# Mutating an antibody Fv against a bacterial cupin

The target is a bacterial cupin type-2 domain-containing protein.

Target sequence: MKITHPGDLTSRRPPEDYFTGTVWLDPVIEAPAPARLQVARVSFEPGARTAWHTHPLGQTLYILSGCGLIQCEGDRVRTMKPGDVVWIPPGEKHWHGASPTTGMVHLAMQEMQNGVAAEWLEKVTDAQYAGRDG

Starting Fv, numbered sequentially along each chain: VH: EVQLVQSGAEVKKPGESLRISCKGSGYSFTSLEISWVRQMPGKGLEWMGRIFDIFNSVNYSPSFQGHVTLSADKSISTAYLQWSSLKASDTAIYYCARERQNYYRPLDSWGQGTLVTVSS VL: DIQMTQSPSSLSASVGDRVTITCRASQSSSDKLNWYQQKPGKAPKLLIYAADKRQSGVPSRFSGRLSGTDFTLTISSLQPEDFATYYCQQNSWIRWTFGQGTKVEIK

In silico complex, binder last:
């Protein structure tokens, strides 16, 4: 059994290519083989978000704080609140981030398939972002 | 010093599957950030896609999306390029190249190339 | 996606000549612009990154410049070993692209 305290996690800035605005990643766990679990805590400043992306084995989000936005391709922007659990099926193109005025923090939980947990696509435009569920 | 060694040349028929490899070595090789680049006979360089450390992620050029698969095994510092069904138009030299670990991320180390020949 | 239009497609020049190759981006973006040299039968080699920074070991006769959407490579005094094909590349957008290449032939 291993307990990792928050002060032992190193925060990282993700590449600008796949995120808009200020985002911080805290790696929580990348389970050693034969397990495939990967978990990160992701912090978004207001207006910040991911690019469009998919997960080969799906993704679970658990919202820790703030106000989040999420959109699956072909659907409207929806809000996410603390305590919400969001399941995104394998191959479903989506993005998520913070609202325009309030930051957001979530856990991201996904499984690796052949060493890959995510496929990144185009950035979310300001127009797409503004189409949030009203 | 990072070195990239690719698997050897392949001769295949249309419809066959193939996986080629790119193995990195060097004391500073702590992450796997690899692009794949195609060069068709007599043609220029085409970026196919990349695999990178954030969430063990991939990104594809639209021209190759759905046709090829990138994958990796960090425990042996190896990246892979795979086709489920080769076409004759896949005949080319395929390079892997490593991104420098900085803000600019140029492709500063290149493998020797793998010739893939797809013919009936 | 950003297109990189490279010109000329080929050129011939004498040793000692000043050679300029231009690559035009379809949109102005950033200084994440690179030049690569490829000699026949060999893998490409990085020459210039971040628009104007020389890679370690690259001779000072090679220089890069960015002005608006125009990204240029200059060889101030062409040498016999500079016979090669040169490619520009952008890596500032989510999807990276190369220019079509410029073949430099030495008379």
């Amino acid at each position: 059994m291993k307990i990792t305290h928050p002060g032992d996690l190193t925060s990282r800035r993700p590449p600008e290519d796949y995120f808009t605005g200020t985002v911080w990643l805290d790696p929580v766990i990348e389970a050693p083989a034969p397990a495939r679990l990967q978990v990160a805590r992701v912090s978004f400043e207001p207006g910040a978000r991911t690019a469009w992306h998919t997960h080969p084995l799906g993704q679970t989000l658990y919202i820790l704080s703030g106000c989040g936005l999420i959109q699956c391709e072909g659907d409207r922007v929806r809000t996410m609140k603390p305590g919400d659990v969001v399941w995104i099926p394998p191959g479903e193109k989506h993005w998520h981030g913070a609202s325009p005025t309030t930051g957001m923090v979530h856990l991201a939980m996904q499984e690796m398939q052949n060493g890959v947990a995510a496929e990144w696509l185009e950035k979310v435009t300001d127009a797409q972002y503004a189409g949030r569920d009203g | 010093e990072v070195q990239l060694v690719q698997s050897g040349a392949e001769v295949k028929k249309p419809g066959e599957s193939l996986r080629i490899s790119c193995k990195g070595s060097g004391y500073s090789f702590t992450s796997l950030e690899i692009s794949w680049v195609r060069q068709m006979p007599g043609k220029g360089l085409e970026w196919m896609g990349r695999i990178f450390d954030i969430f063990n992620s991939v990104n594809y050029s639209p021209s190759f999306q759905g046709h090829v698969t990138l994958s990796a095994d960090k425990s042996i510092s190896t990246a892979y390029l795979q086709w489920s069904s080769l076409k004759a138009s896949d005949t080319a030299i395929y390079y892997c190249a490593r991104e420098r670990q900085n803000y600019y991320r140029p492709l500063d180390s290149w493998g020797q190339g793998t010739l893939v020949t797809v013919s009936s | 996606d950003i297109q990189m239009t490279q010109s000329p497609s080929s050129l011939s020049a004498s040793v000692g000549d000043r050679v300029t190759i231009t690559c035009r981006a379809s949109q102005s973006s950033s200084d994440k612009l690179n030049w690569y040299q490829q000699k026949p039968g060999k893998a490409p080699k990085l020459l210039i990154y971040a628009a104007d920074k020389r890679q370690s070991g690259v001779p000072s006769r090679f220089s890069g410049r960015l002005s608006g959407t125009d990204f240029t490579l200059t060889i101030s005094s062409l040498q016999p070993e500079d016979f090669a094909t040169y490619y520009c590349q952008q890596n500032s957008w989510i999807r990276w692209t190369f220019g079509q290449g410029t073949k430099v032939e030495i008379k």

All structures and binding outcomes here were predicted in silico rather than measured, with a model's interface score as the judge.

## VH position 50 and CDR-L3

VH Arg50Pro scored far below the starting design. Arg50, in CDR-H2, had hydrogen-bonded to Tyr18 on a short target helix, and with proline the model could not place the Fv reliably. Proline cannot donate that bond and restricts the backbone, either of which may have mattered.

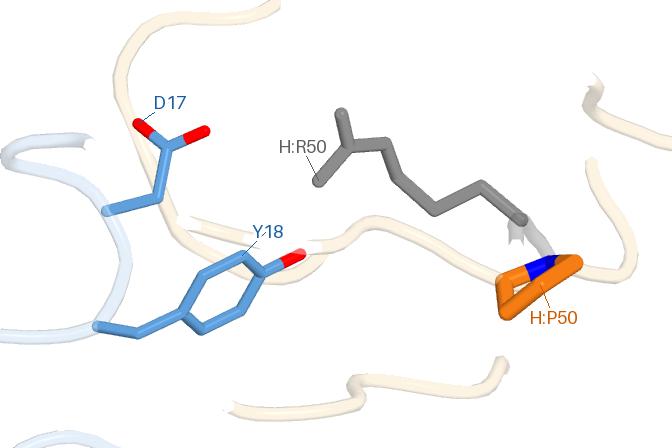
VH Arg50Pro laid onto the earlier pose near target Asp17 and Tyr18, with the old side chain gray, the new one orange and target residues blue. Here and below, any dashes link polar atoms that lie close in one sampled model; the discussion ignores those that don't recur across predictions.

VL Arg95Gln was also far inferior to the start by the score. This CDR-L3 arginine had only grazed target Leu121, yet replacing it left no trustworthy pose. So slight a contact does not explain the drop, though the arginine may have supported its own loop.

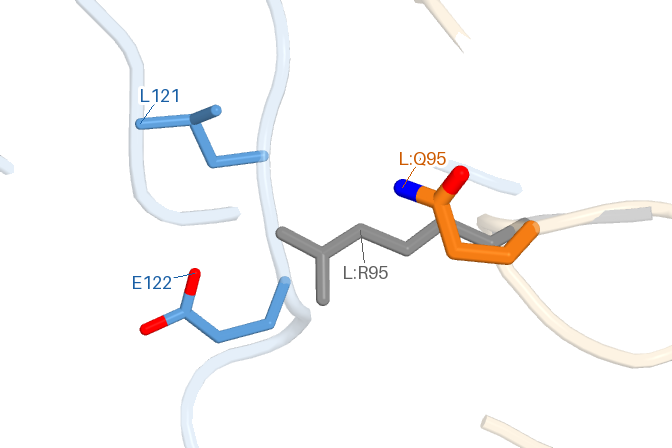
VL Arg95Gln beside target Leu121 and Glu122.

VH Arg50Lys + VL Trp96Tyr was predicted to be neutral, and the start remained the current lead. Lys50 traded the hydrogen bond to target Tyr18 for a faint touch, while Tyr96 lost the tryptophan's marginal contact with target Asp17. That hydrogen bond therefore seemed dispensable, at least with a long, positive side chain still in place.

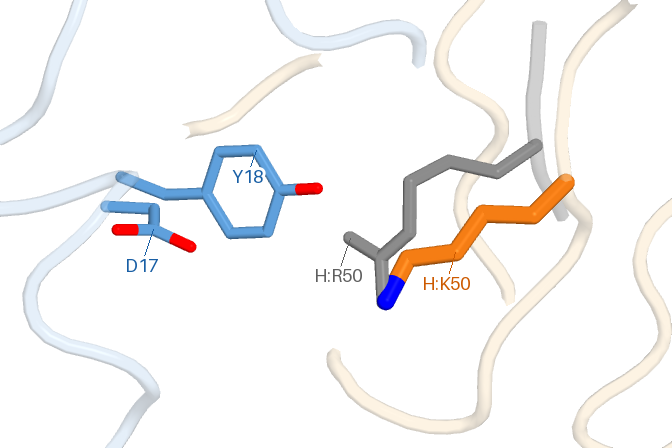
VH Arg50Lys with target Asp17 and Tyr18.

## The strand around target Trp120

VH Ser57Tyr + VH Val58Leu fell far below the current lead. In CDR-H2, Ser57 had nestled against target Ala118 and Trp120, hydrogen-bonding to the latter. Val58 had rested on target Val116 and Glu119 while its backbone paired with Ala118 and Trp120, as in a β-sheet. The variant had no dependable pose, perhaps because such close pairing leaves little room for larger side chains.

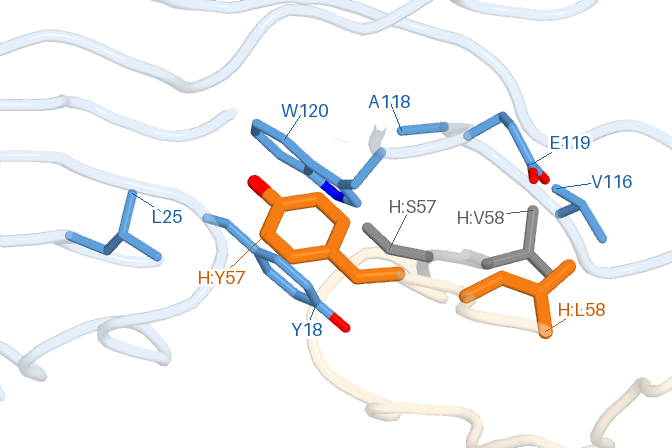
VH Ser57Tyr + VH Val58Leu among target Val116, Ala118, Glu119 and Trp120.

VH Ser57Ala + VL Ile94Leu was predicted to be strongly deleterious. Alanine removed the hydroxyl that could bond to target Trp120, and leucine reshaped a CDR-L3 side chain that had lain against target Tyr18, Leu121 and Glu122. No convincing complex emerged, and this variant alone could not show which mutation was responsible.

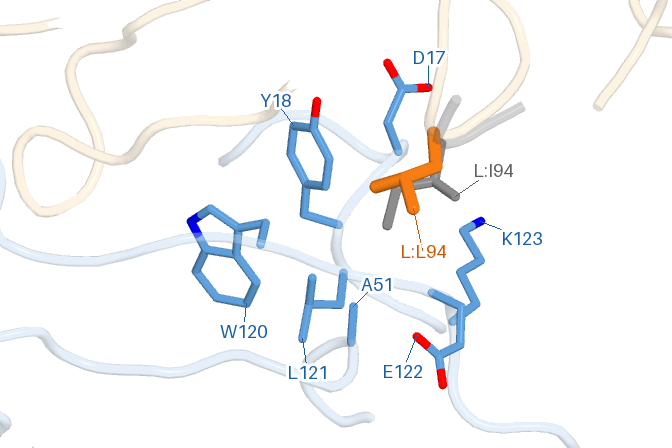
VL Ile94Leu near target Tyr18, Leu121 and Glu122.

## Around the target's short helix

VL Trp93Glu scored above the start and became the current lead. Trp93 had made no steady contact with the target, and Glu93 merely brushed Asp17, an unlikely partner given their like charges. Next door, VL Ile94 gained packing against target Lys123. Removing the bulky ring may have let CDR-L3 settle differently, but the contacts offered no firm explanation.

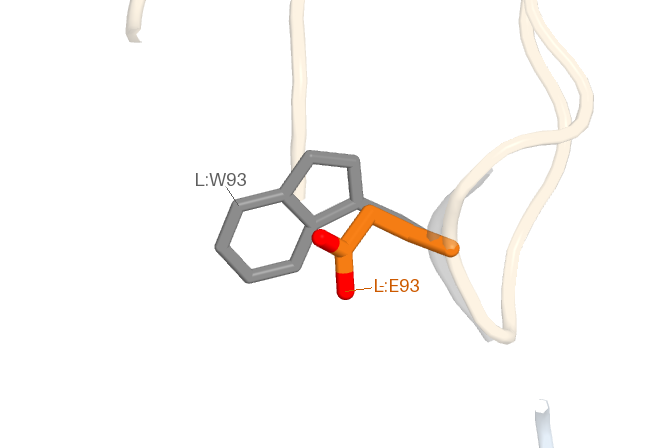
VL Trp93Glu, with no target residue close enough to be drawn.

VL Lys32Asn proved far inferior to the new lead by the score. The CDR-L1 lysine had only skimmed target Asp17. Asparagine made no lasting contact, and VL Ile94 lost its packing on target Lys123. Since the helix carries both Glu16 and Asp17, a nearby positive charge plausibly helped more than that light touch suggested.

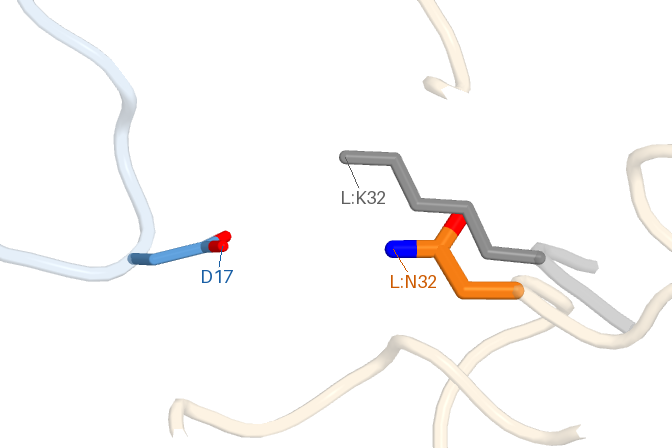
VL Lys32Asn next to target Asp17.

VH Ile54Leu + VL Ile94Leu scored about level with the current lead and was not kept. In CDR-H2, Leu54 stayed on target Pro15 but left Leu25 for Tyr18, Phe19 and Trp120, while VH Phe55 lost touch with Trp120. VL Leu94 gave up target Leu121. The hydrophobic packing appeared to be redistributed with no net benefit.

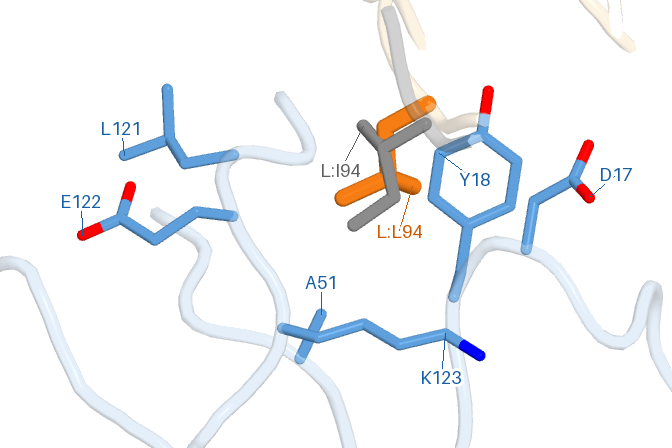
VL Ile94Leu with target Asp17, Tyr18, Leu121, Glu122 and Lys123.

VL Ile94Leu on its own was predicted to be neutral, leaving the lead unchanged. Leucine again lost target Leu121 but held Asp17, Tyr18, Glu122 and Lys123, so either isomer seemed able to span the helix and the end of the strand. This cast suspicion on VH Ser57Ala in the earlier pair, although that variant had still carried VL Trp93.

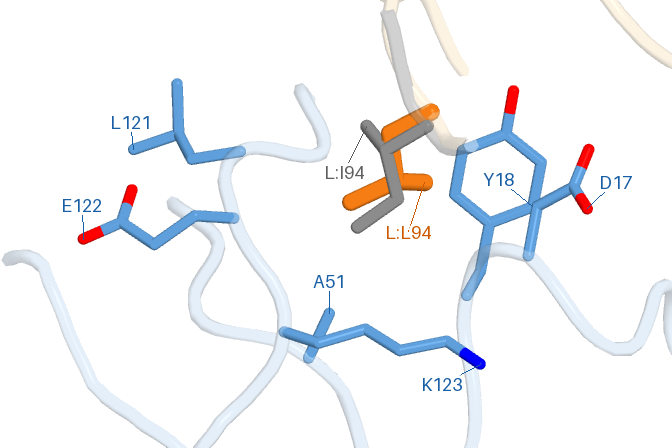
VL Ile94Leu between target Asp17 and Tyr18 and target Leu121, Glu122 and Lys123.

With VH Asp53Glu + VL Ile94Asp, the design scored far below the current lead. Asp53 had formed a salt bridge with target Arg12, and glutamate kept the charge but lengthened its reach. Asp94 put a negative charge where a hydrocarbon had packed against target Tyr18, Asp17 and Glu122. Repulsion is a plausible cause, but the pose was too uncertain to check and neither mutation was tested alone.

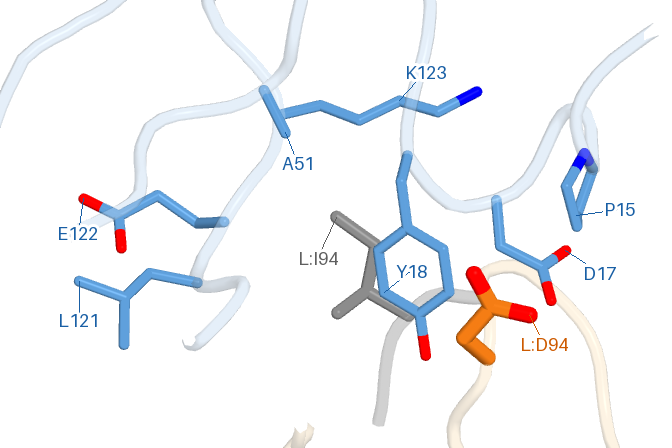
VL Ile94Asp laid onto the earlier pose near target Asp17, Tyr18 and Glu122.

## CDR-H2 beside target Gln38 and Ala117

VH Asn56Tyr + VH Ser57Glu was heavily deleterious in the prediction. Asn56 had hydrogen-bonded to target Gln38, leaned on Met112 and paired its backbone with Ala117, while Ser57 had bonded to target Trp120. The model found no reliable way to seat the variant. An aromatic ring and a longer, charged side chain may have been too much for this snug stretch.

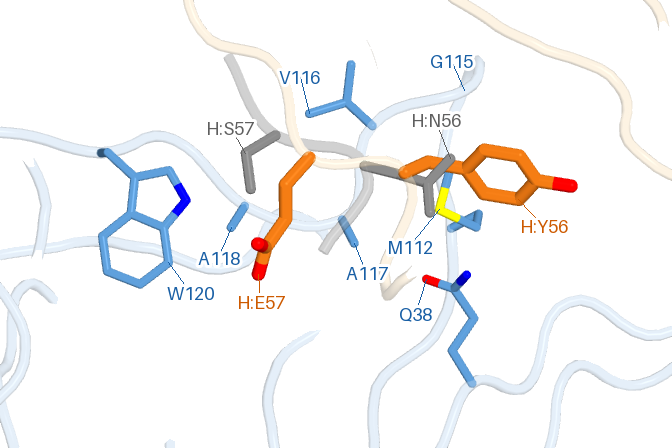
VH Asn56Tyr + VH Ser57Glu near target Gln38, Met112, Ala117 and Trp120.

VH Asn56Gly made no real difference to the score and was set aside. Glycine lost target Gln38 and Met112 but extended the backbone bonding from Ala117 to Ala118. Elsewhere, VH Arg50 gained a salt bridge with target Asp17 as VH Asp53 lost its bridge to Arg12. Packing on target Trp120 passed from VH Phe52 and Phe55 to VH Asn59 and VL Ile94. Gains and losses apparently canceled.

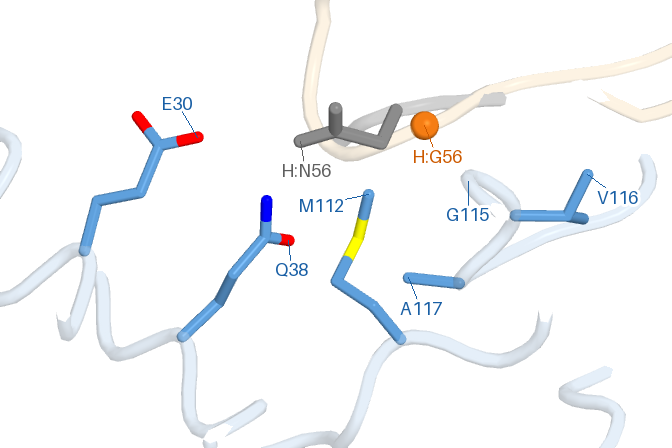
VH Asn56Gly with target Gln38, Met112 and Ala117.

VH Asn56Ser + VL Ile94Leu was superior by the score, and both mutations entered the current lead. Like glycine, Ser56 made backbone bonds to target Ala117 and Ala118, but it also kept the Gln38 hydrogen bond and Met112 packing and added Val116. VH Arg50 now packed on target Tyr18, and VH Asn59 on Trp120. VL Leu94 behaved as it had when neutral alone, so serine probably supplied the gain, being small enough to fit closely yet still able to hydrogen-bond.

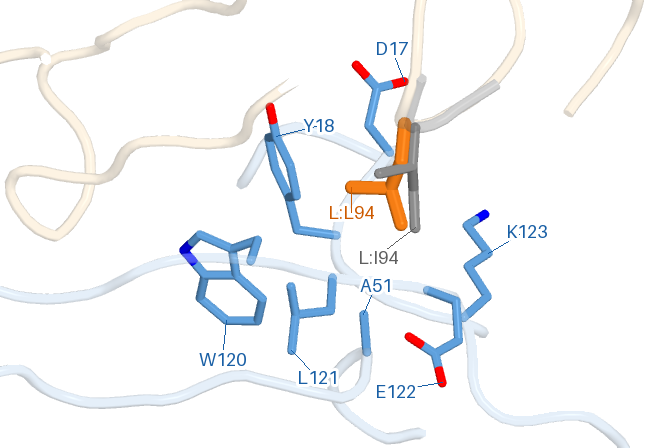
VL Ile94Leu near target Asp17, Tyr18, Trp120, Glu122 and Lys123.

VH Ile51Val + VH Ser57Gln landed far below that lead. Ile51 had made only glancing contact with target Gly115 and Val116, whereas Ser57 had both packed against and bonded to target Trp120. Once more, a variant lacking Ser57 had no credible pose. Glutamine may be too long to reproduce serine's bond, though trimming Ile51 could also have unsettled the loop.

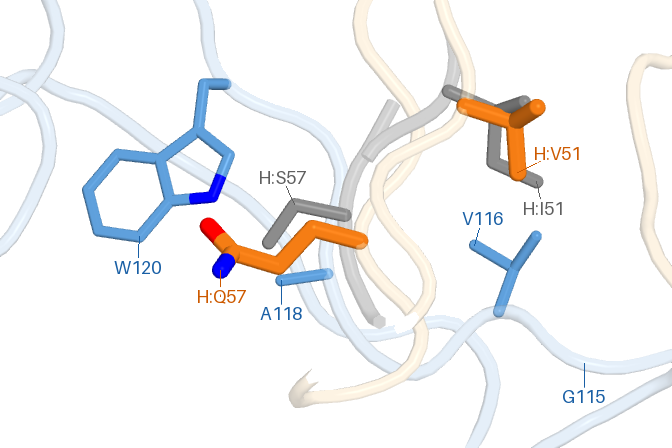
VH Ile51Val + VH Ser57Gln laid onto the earlier pose beside target Gly115, Val116, Ala118 and Trp120.

## Packing near target Tyr18, Leu25 and Trp120

VL Leu94Phe + VL Arg95Leu was inferior to the current lead by the score. Phe94 kept target Tyr18 and Glu122 and reached Leu121, but lost Asp17 and Lys123. Leu95 made no steady contact. VH Arg50 stopped packing on target Tyr18, and VH Asn59 exchanged packing on Trp120 for a bond to its backbone. The ring may have fitted poorly, but the earlier Arg95Gln result made the missing arginine just as suspect.

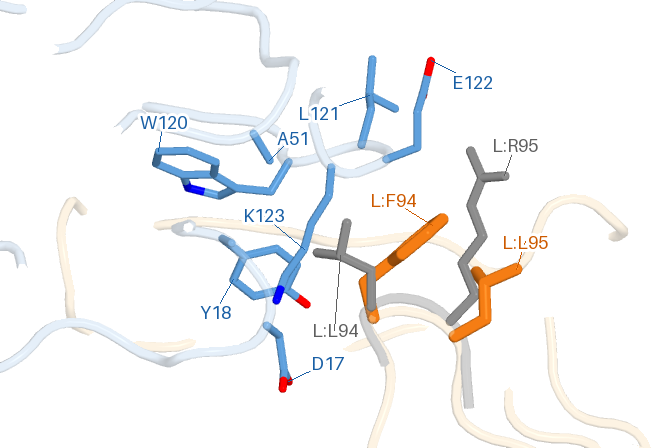
VL Leu94Phe + VL Arg95Leu with target Asp17, Tyr18, Leu121, Glu122 and Lys123.

VH Glu33Asp + VH Phe55Leu was predicted to be beneficial and took over as the current lead. Position 33, in CDR-H1, had no steady target contact before or after. Leu55 stayed on target Leu25 but no longer reached Ala40. These contacts do not account for the improvement, which could have come from either mutation or both.

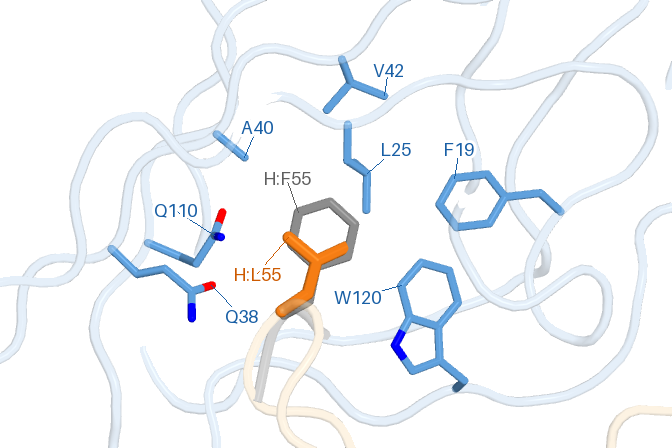
VH Phe55Leu near target Leu25, Ala40 and Trp120.

VH Val58Pro + VH Asn59Thr scored far below the current lead and was dropped. Val58 had paired its backbone with target Ala118 and Trp120, while Asn59 had hydrogen-bonded to target Tyr18 and packed against both aromatic rings. The variant could not be placed with confidence. Proline lacks the backbone NH needed for such pairing, a likely problem, though threonine may also have fallen short of Tyr18.

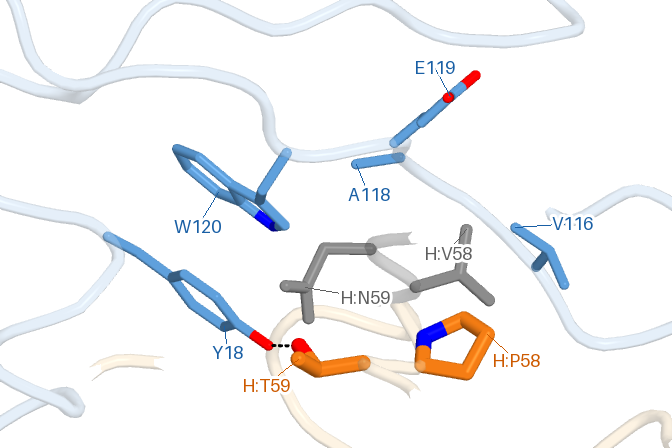
VH Val58Pro + VH Asn59Thr beside target Tyr18, Ala118, Glu119 and Trp120.

## What this target wants from a binder

The best design carried VH Glu33Asp + VH Phe55Leu + VH Asn56Ser + VL Trp93Glu + VL Ile94Leu. It scored far above the start, with a moderately confident predicted interface.

Final Fv: VH: EVQLVQSGAEVKKPGESLRISCKGSGYSFTSLDISWVRQMPGKGLEWMGRIFDILSSVNYSPSFQGHVTLSADKSISTAYLQWSSLKASDTAIYYCARERQNYYRPLDSWGQGTLVTVSS VL: DIQMTQSPSSLSASVGDRVTITCRASQSSSDKLNWYQQKPGKAPKLLIYAADKRQSGVPSRFSGRLSGTDFTLTISSLQPEDFATYYCQQNSELRWTFGQGTKVEIK

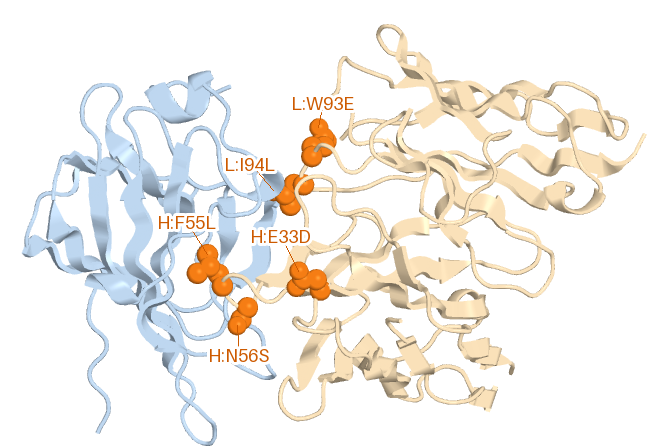
The final complex, with the target pale blue, the binder pale orange and side chains that differ from the start as orange spheres.

The predictions favored a CDR-H2 that pairs its backbone with target Ala117, Ala118 and Trp120. That meant a small polar residue at VH 56, where serine reached target Gln38, followed by Ser57 bonding to Trp120, Val58 along the strand and Asn59 against Tyr18. Every variant that replaced VH Ser57 or Val58 scored far lower, although each carried a second mutation. VH framework residues extended this edge, with Tyr60 and Gln65 on target Glu119, Ser71 and Ala72 on Asn114, and Lys74 bridging to Glu30.

The target's acidic helix appeared to suit positive partners. In the final model, VH Arg50 and Arg105 formed salt bridges with target Asp17, and VL Lys32 with Glu16. Medium-sized aliphatic side chains served at VH 54 and 55, over target Pro15 and Leu25, and at VL 94, between target Tyr18 and the strand. Glutamate was preferred to tryptophan at VL 93.

The predictions argued against proline at VH 50 and against giving up VL Lys32 or Arg95, however slight their initial contacts looked. With less certainty, they also discouraged bulky residues or proline within VH 56–58, and an acidic or aromatic side chain at VL 94.